User: Which surface of the target does this nanobody cover? The target is a bacterial Ig-like domain-containing protein from Pseudomonas.

Target sequence: MSTSQSNAIVPTIVSVKGASGVEIANGGTTIETSVTLAGTAEPAQKVEVFDGAFAKGAAAVDPTGKWALSLTGLSVGLHSITAKALYGAGDASLPRTFTVVLNK

Starting nanobody: EVQLVESGGGLVQAGESLRLSCAASGSLSGILFMGWYRQPPGKQREGVAAIYSDGTTQYAESVKGRFAISKANAKNTVYLQMNSLRPEDTAVYYCKVETRYASYWGQGTQVTVSS

Modelled complex:
Amino acid sequence: MSTSQSNAIVPTIVSVKGASGVEIANGGTTIETSVTLAGTAEPAQKVEVFDGAFAKGAAAVDPTGKWALSLTGLSVGLHSITAKALYGAGDASLPRTFTVVLNK
Amino acid sequence: EVQLVESGGGLVQAGESLRLSCAASGSLSGILFMGWYRQPPGKQREGVAAIYSDGTTQYAESVKGRFAISKANAKNTVYLQMNSLRPEDTAVYYCKVETRYASYWGQGTQVTVSS
């Protein structure tokens, strides 16, 4: 008899790129108001992506455990992005942050 | 250990105002935002308002122009001023503090808006 531990893969946020394709580092700044988020999670499942308190959309996790979601219309200021598992206990990623600044 | 204590809920009539308070005790570092969520009867908890560490704010569309979030930095206290309340605002309201390392939730305070 085997005892299995029900440890679903906790989502992560791996990259944030502006519309130009340039990586925005965690805690970094950008003039872009559109970004593409990418991360990892349990294959063939879904994550829900939040910007602060507000859900921004769900992303399907492909068979290799990767997901992506594009956000548009980002306001100026700090953004704190998390991805929450729509599976298991609903574990969330650590926050990935960046600040949108005004175009010079 | 961080504890969040909400206050200010109650029963009011439509069109009236309430102000919710949430005091965070303990040592908090790495605060990203503080916010208010609500859970209407029979529905899932939803975000209402957030105030980020840089002072910027975000609101649910259904509350824009009626609710205002603010904070007292010296007291780690966040407020939600709720004006022009509607029966649809009836919910348990929860305070949340999001840090780099953990989320903290309050116990909730009931707001009931009668017509």
């Amino acid at each position: 008899m085997s005892t299995s531990q029900s440890n679903a893969i906790v989502p992560t946020i791996v990259s944030v790129k502006g519309a130009s394709g340039v990586e925005i580092a965690n805690g970094g700044t950008t003039i872009e108001t559109s970004v593409t988020l990418a991360g990892t999670a349990e294959p063939a499942q879904k994550v829900e992506v939040f910007d602060g308190a507000f859900a921004k959309g769900a992303a399907a996790v492909d068979p290799t455990g990767k997901w992506a979601l594009s956000l548009t219309g980002l306001s100026v200021g700090l953004h704190s992005i998390t991805a929450k598992a729509l599976y298991g206990a609903g574990d969330a990623s650590l926050p990935r942050t960046f600040t949108v600044v005004l175009n010079k | 250990e961080v504890q969040l204590v909400e206050s200010g809920g109650g029963l009011v009539q439509a069109g009236e105002s309430l102000r919710l308070s949430c005091a965070a005790s303990g040592s908090l570092s790495g605060i990203l935002f503080m916010g208010w969520y609500r859970q209407p009867p029979g529905k899932q908890r939803e975000g209402v308002a957030a105030i980020y560490s840089d002072g910027t704010t975000q609101y649910a569309e259904s509350v824009k122009g009626r609710f205002a979030i603010s904070k007292a930095n010296a007291k780690n206290t966040v407020y939600l001023q709720m004006n022009s309340l509607r029966p649809e605002d009836t919910a348990v309201y929860y305070c949340k503090v999001e840090t780099r390392y953990a989320s903290y939730w309050g116990q909730g305070t009931q707001v009931t808006v009668s017509s």

Expert: It covers a patch of strands and loops spanning target D51 to F54, V76 to S80, and P95 and T97, mainly with CDR1 and CDR2. Numbering is sequential along each chain, not an antibody scheme. All structures and binding outcomes here are computational estimates, and none has been measured.

User: Substitutions are always in the binder, and the parent sequence is the best design so far. F33 in CDR1 rests against target G52, A53 and S80, while T56 in CDR2 grazes target V76, G77 and L78. Is predicted binding lower or higher after F33I+T56Y?

Expert: Much lower, and the complex cannot be modelled reliably. Losing the flat ring at 33 may matter, but the substitutions are not separated here.

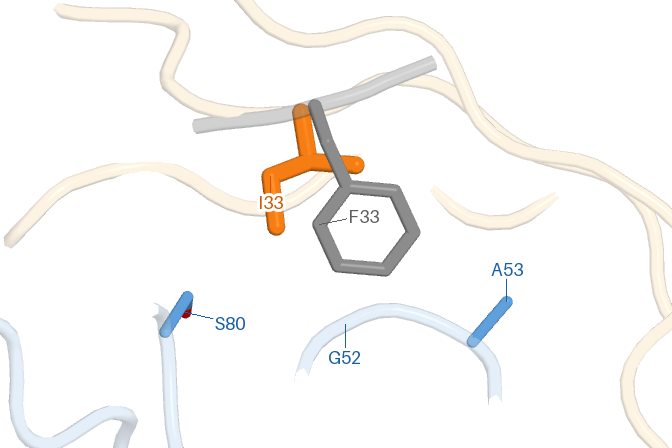
F33I beside target G52, A53 and S80, with the old side chain gray, the new one orange and target residues blue. These views use one predicted model apiece and draw its polar contacts as dashes; some don't hold up in repeat predictions, and the text doesn't count them.

User: In CDR2, Y52 hydrogen-bonds to target D51 and the G52 backbone and contacts L78 and H79. Binder D54 touches target L78 and bonds to its backbone. Is it correct that F33G+Y52L+D54Y, which also changes the CDR1 ring, is predicted to outperform the parent sequence?

Expert: Incorrect; it is predicted to underperform badly, with no dependable placement. Three contacting side chains change together, so none can be singled out.

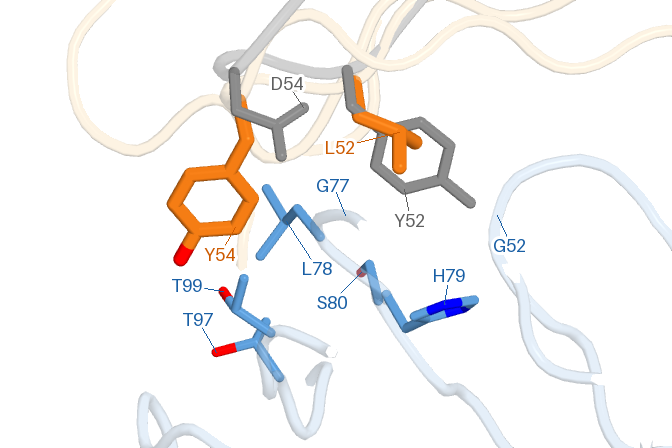
Y52L and D54Y laid onto the earlier pose, near target G52, L78, H79 and S80.

User: L32 in CDR1 lies against target S80, P95 and T97. Following L32I+Y52L+D54S, which again alters those CDR2 contacts, how does the binder compare?

Expert: It is predicted to bind far worse, and its position is uncertain. Serine may be too short to replace the aspartate at target L78, though this variant alone cannot show that.

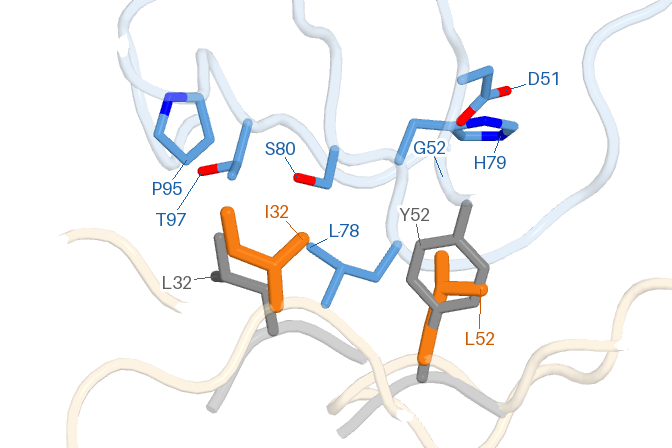
Y52L and L32I laid onto the earlier pose, near target D51, L78, S80 and P95.

User: Does Y52K alone, replacing the tyrosine that bonds to target D51 and G52, damage the interface?

Expert: No, it likely benefits binding in the model, and it becomes the parent sequence. K52 touches target L78 and bonds to its backbone. Binder Q58, already against target F54, gains hydrogen bonds to the D51 and A53 backbones, and framework A60 reaches target F54. Removing the bulky ring may let this side settle closer.

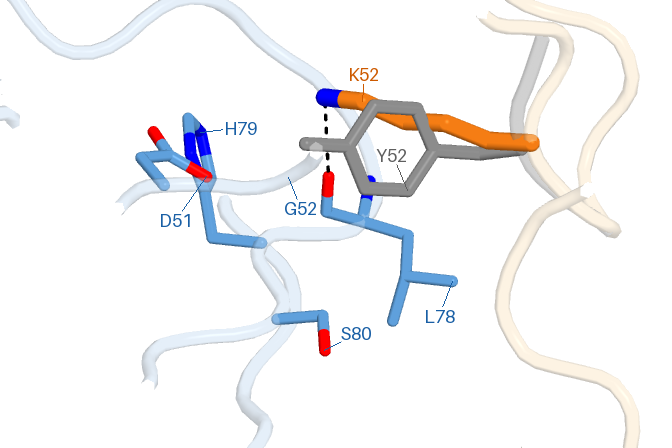
Y52K near target D51, G52, L78, H79 and S80.

User: With L32 at target S80, P95 and T97, and K52 at target L78, would L32I+K52L bind better or worse?

Expert: Better, by prediction, and both substitutions carry forward. I32 keeps target P95 and T97, while L52 contacts target L78 without a hydrogen bond. Leucine against leucine plausibly suits this spot, though the credit cannot be divided. This design differs from the L32I+Y52L+D54S variant only at 54, which implicates serine in that loss.

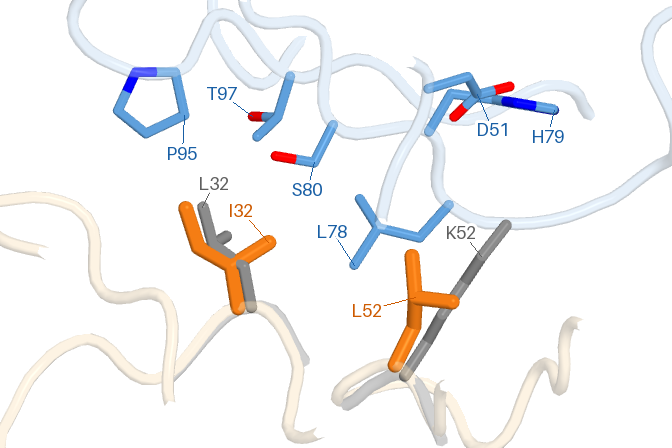
L32I and K52L near target L78, S80, P95 and T97.

User: I32 sits against target P95 and T97, whereas L28 in CDR1 and A102 in CDR3 make no lasting contact. Is predicted binding lower or higher after L28I+I32L+A102S?

Expert: Much lower. L32 touches the same target residues, and the other two still stay clear, so contacts do not explain the drop.

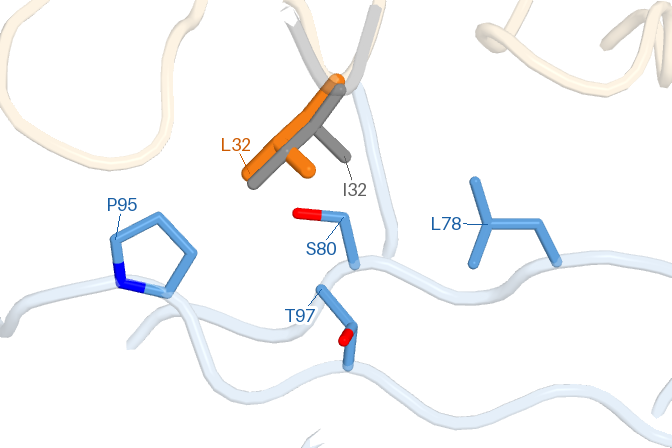
I32L near target L78, S80, P95 and T97.

User: T56 skims target V76 to L78, and the binder's T99 in CDR3 skims target P95. Is T56P+T99F predicted to outperform the parent sequence?

Expert: No, it is predicted to fall far short. Neither new residue holds a contact, and binder D54 no longer nestles against target L78. Proline restricts the backbone and may distort CDR2, although F99 could contribute.

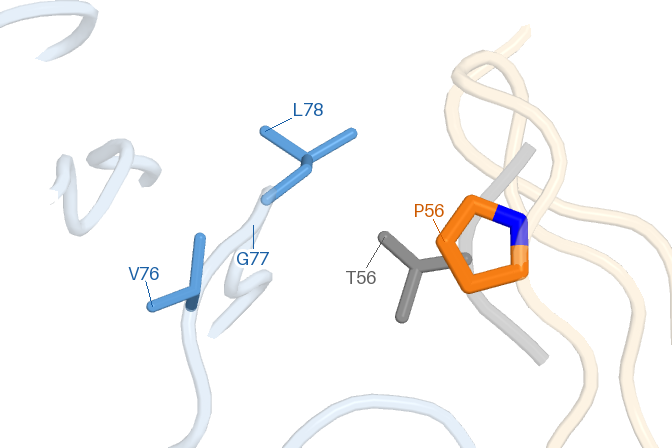
T56P near target V76, G77 and L78.

User: D54 touches target L78 and bonds to its backbone. Following D54L, how does the binder compare?

Expert: It is predicted to bind far worse. L54 finds no stable contact and the binder shifts: I32 leaves target P95 and T97 for T82, framework Y37 leaves target A53, and binder L52 and Q58 meet target G52. The lost hydrogen bond probably helps hold this parent sequence in place.

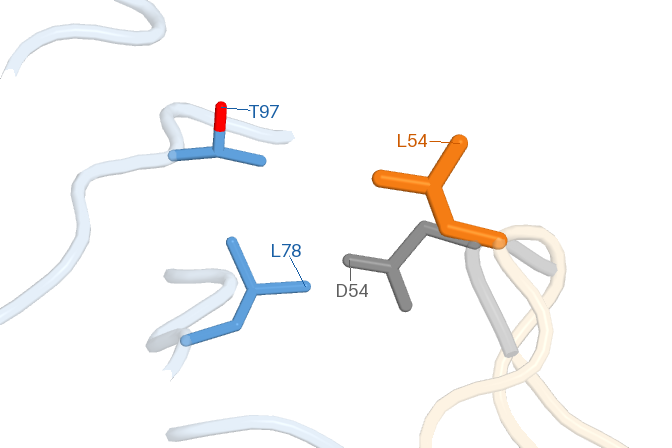
D54L near target L78 and T97, with the old binder laid onto the new pose.

User: Does T56Y alone, replacing the threonine that brushes target V76 to L78, damage the interface?

Expert: Yes, predicted binding suffers. Y56 gains a hydrogen bond to target S75, but the long ring may fit poorly beside that loop.

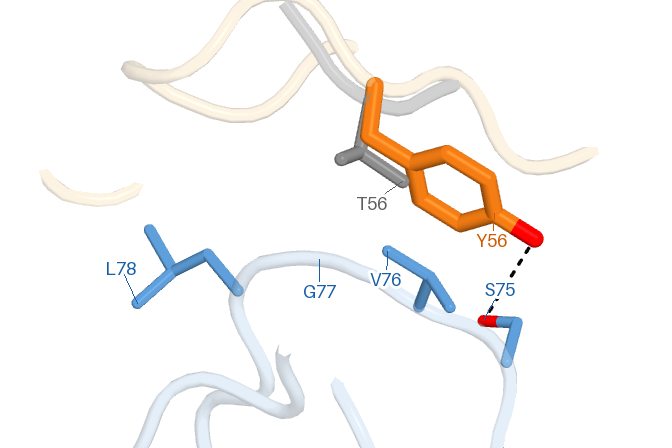
T56Y near target S75, V76, G77 and L78.

User: L52 and D54 both contact target L78, and S53 just brushes it. Would L52I+S53K+D54M bind better or worse?

Expert: Far worse, the model suggests. I52 keeps target L78, but K53 and M54 make no lasting contact. Losing the aspartate's backbone bond is again a plausible cause, though not isolated.

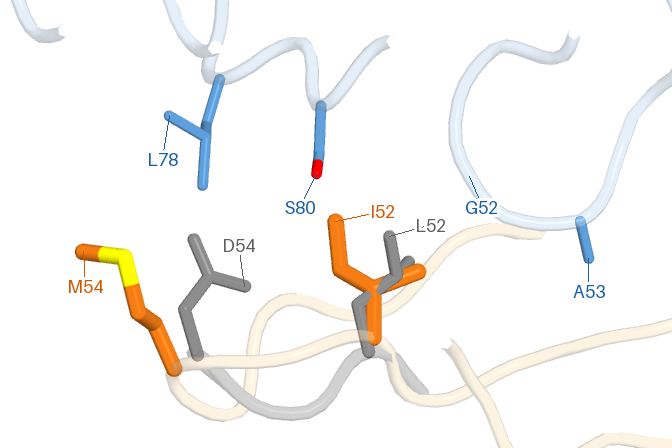
L52I and D54M near target G52, A53, L78 and S80, with the old binder laid onto the new pose.

User: I32 rests on target P95 and T97. Is predicted binding lower or higher after I32F?

Expert: Much lower. F32 touches the same residues, so the contacts give no explanation. A rigid ring may be too bulky here.

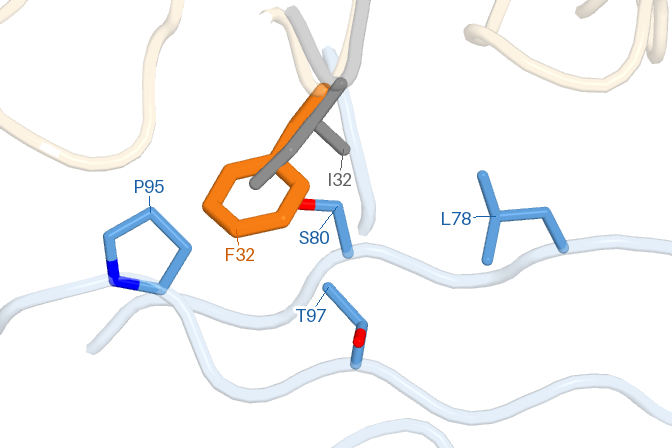
I32F near target L78, S80, P95 and T97.

User: Is D54Y alone, replacing the aspartate bonded to target L78, predicted to outperform the parent sequence?

Expert: No, it is predicted to underperform greatly, and no trustworthy arrangement emerges. Tyrosine probably sacrifices the backbone bond while crowding the site.

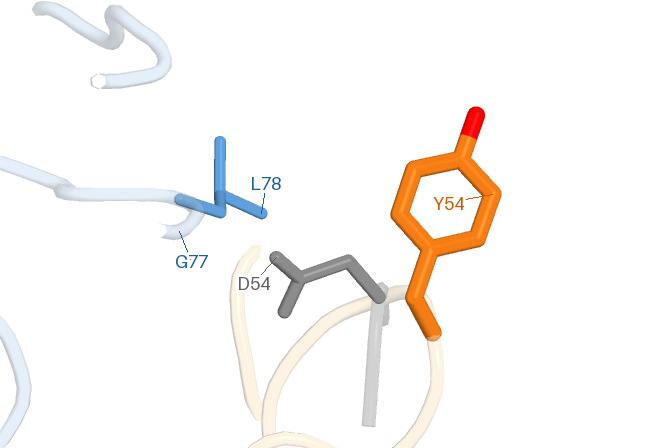
D54Y laid onto the earlier pose, near target G77 and L78.

User: D54 bonds to target L78, T56 grazes target V76 to L78, and E98 in CDR3 grazes target T82 and P95. Following D54L+T56N+E98Q, how does the binder compare?

Expert: It is predicted to bind better and becomes the parent sequence. N56 lies against target G77 and L78 and bonds to the L78 backbone, while L54 contacts target L78 and T99. Binder F33 regains target S80, and Q98 only brushes target P95. Since D54L alone fares badly, its companions make the difference. Asparagine probably takes over the backbone bond, freeing 54 for nonpolar contact, though E98Q may also help.

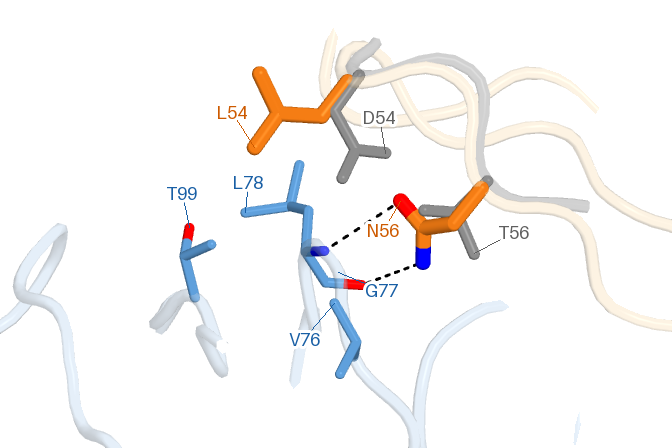
T56N and D54L near target V76, G77, L78 and T99.

User: I32 contacts target P95 and T97, N56 holds target G77 and L78, and binder Y59 skims target F54. Does I32V+N56M+Y59V damage the interface?

Expert: Yes, predicted binding suffers severely, and the placement becomes unreliable. Methionine cannot reproduce the amide's hydrogen bond, but either valine could also be costly.

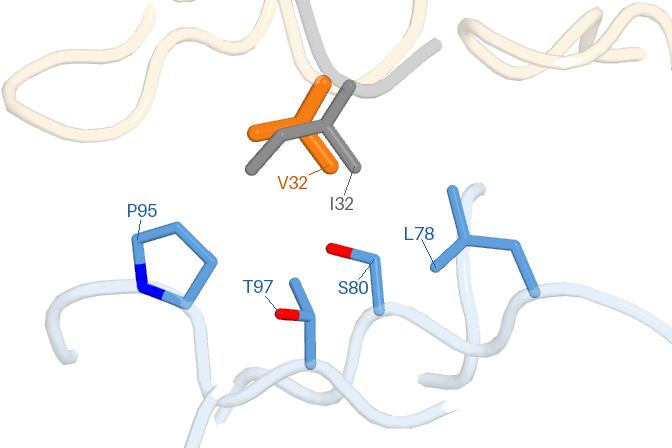
I32V near target L78, S80, P95 and T97.

User: L52 touches target L78, while Q58 bonds to the target's D51 and A53 backbones and leans on F54. Would L52V+Q58L bind better or worse?

Expert: Far worse in the prediction, with no credible docking. Leucine lacks glutamine's hydrogen-bonding amide, and valine may be too short to reach target L78; either could be responsible.

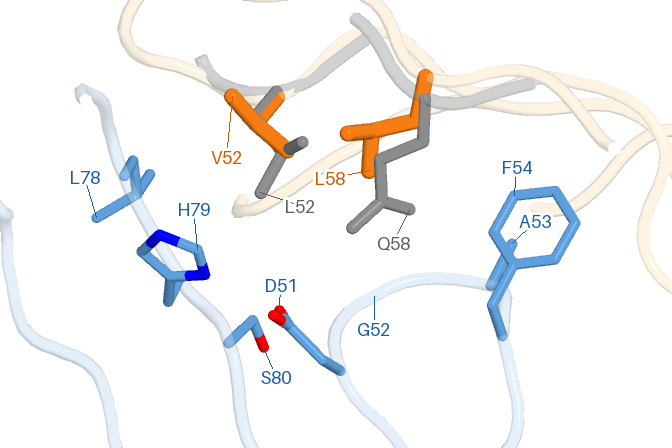
Q58L and L52V laid onto the earlier pose, near target D51, A53, F54 and L78.

User: With I32 at target P95 and T97, and Q58 at target D51, A53 and F54, is predicted binding lower or higher after I32Y+Q58Y?

Expert: Much lower, and the model cannot settle on a complex. A ring at 32 is already unfavorable in I32F, and Y58 probably cannot match the amide's bonds.

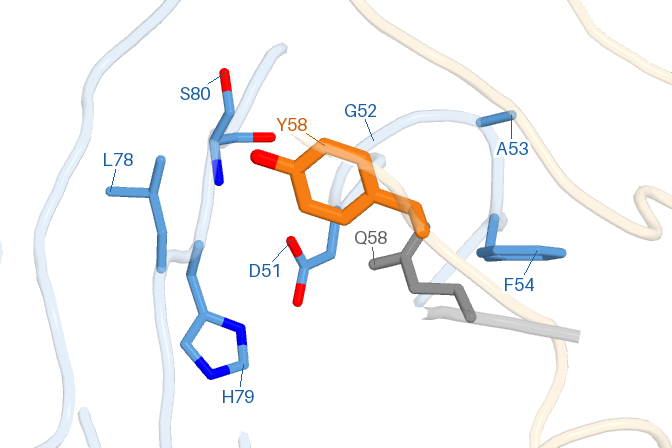
Q58Y near target D51, G52, A53 and F54.

User: L52 and N56 both contact target L78, and Y101 in CDR3 grazes target L94. Is L52M+N56I+Y101F predicted to outperform the parent sequence?

Expert: No, it is predicted to do far worse. M52 and F101 keep their predecessors' contacts, but I56 merely brushes target V76, and binder L54 loses target L78 and T99. This suggests that the asparagine steadies the loop, though it is not changed alone.

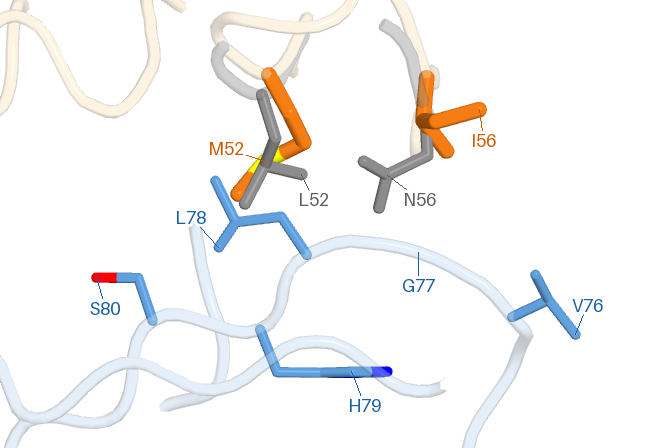
L52M and N56I near target V76, G77, L78 and S80.

User: S53 skims target L78, and N56 bonds to that residue's backbone. Following S53L+N56Y, how does the binder compare?

Expert: It is predicted to bind far worse. Y56 touches target L78 without the hydrogen bond, L53 makes no stable contact, and binder L54 again loses target L78 and T99. Nonpolar contact at 56 seems a poor replacement for the bond, although S53L may share the blame.

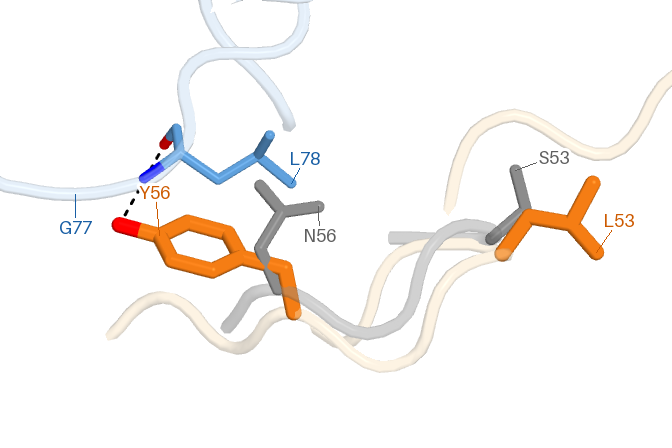
N56Y and S53L near target G77 and L78, with the old binder laid onto the new pose.

User: Which design comes out best overall?

Expert: The one carrying L32I+Y52L+D54L+T56N+E98Q. It is predicted to bind far better than the start, with a confidently modelled interface.

Final nanobody: EVQLVESGGGLVQAGESLRLSCAASGSLSGIIFMGWYRQPPGKQREGVAAILSLGNTQYAESVKGRFAISKANAKNTVYLQMNSLRPEDTAVYYCKVQTRYASYWGQGTQVTVSS

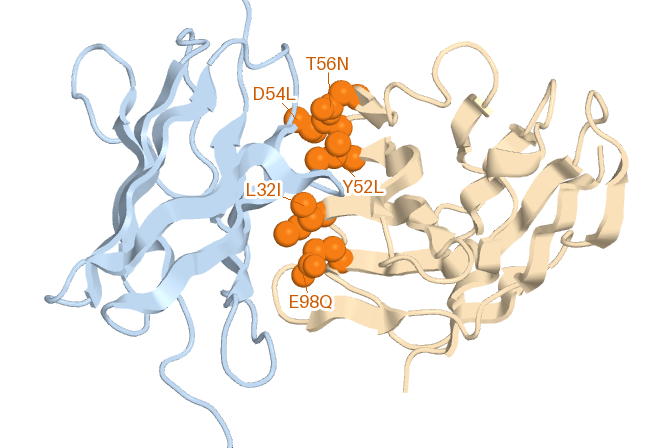
The whole final complex, with the target pale blue, the binder pale orange and side chains that differ from the start as orange spheres.

User: What does this target want from a binder?

Expert: The predictions favor nonpolar contact around target L78 together with a hydrogen bond to its backbone. Binder L52 and L54 supply the contact and N56 the bond; without N56, aspartate is preferred at 54.

On one flank, they favor the amide of binder Q58 at the target's D51 and A53 backbones, with Q58 and A60 against target F54 and binder Y37 against target A53. On the other, they favor a medium aliphatic side chain, I32, on target P95 and T97. Binder F33 keeps its ring over target G52 and S80, although the evidence for F33 and Q58 comes only from combined substitutions.

The predictions disfavor aromatic rings at binder positions 32, 52, 54 and 56, and removing the bond to the target L78 backbone without another residue to supply it.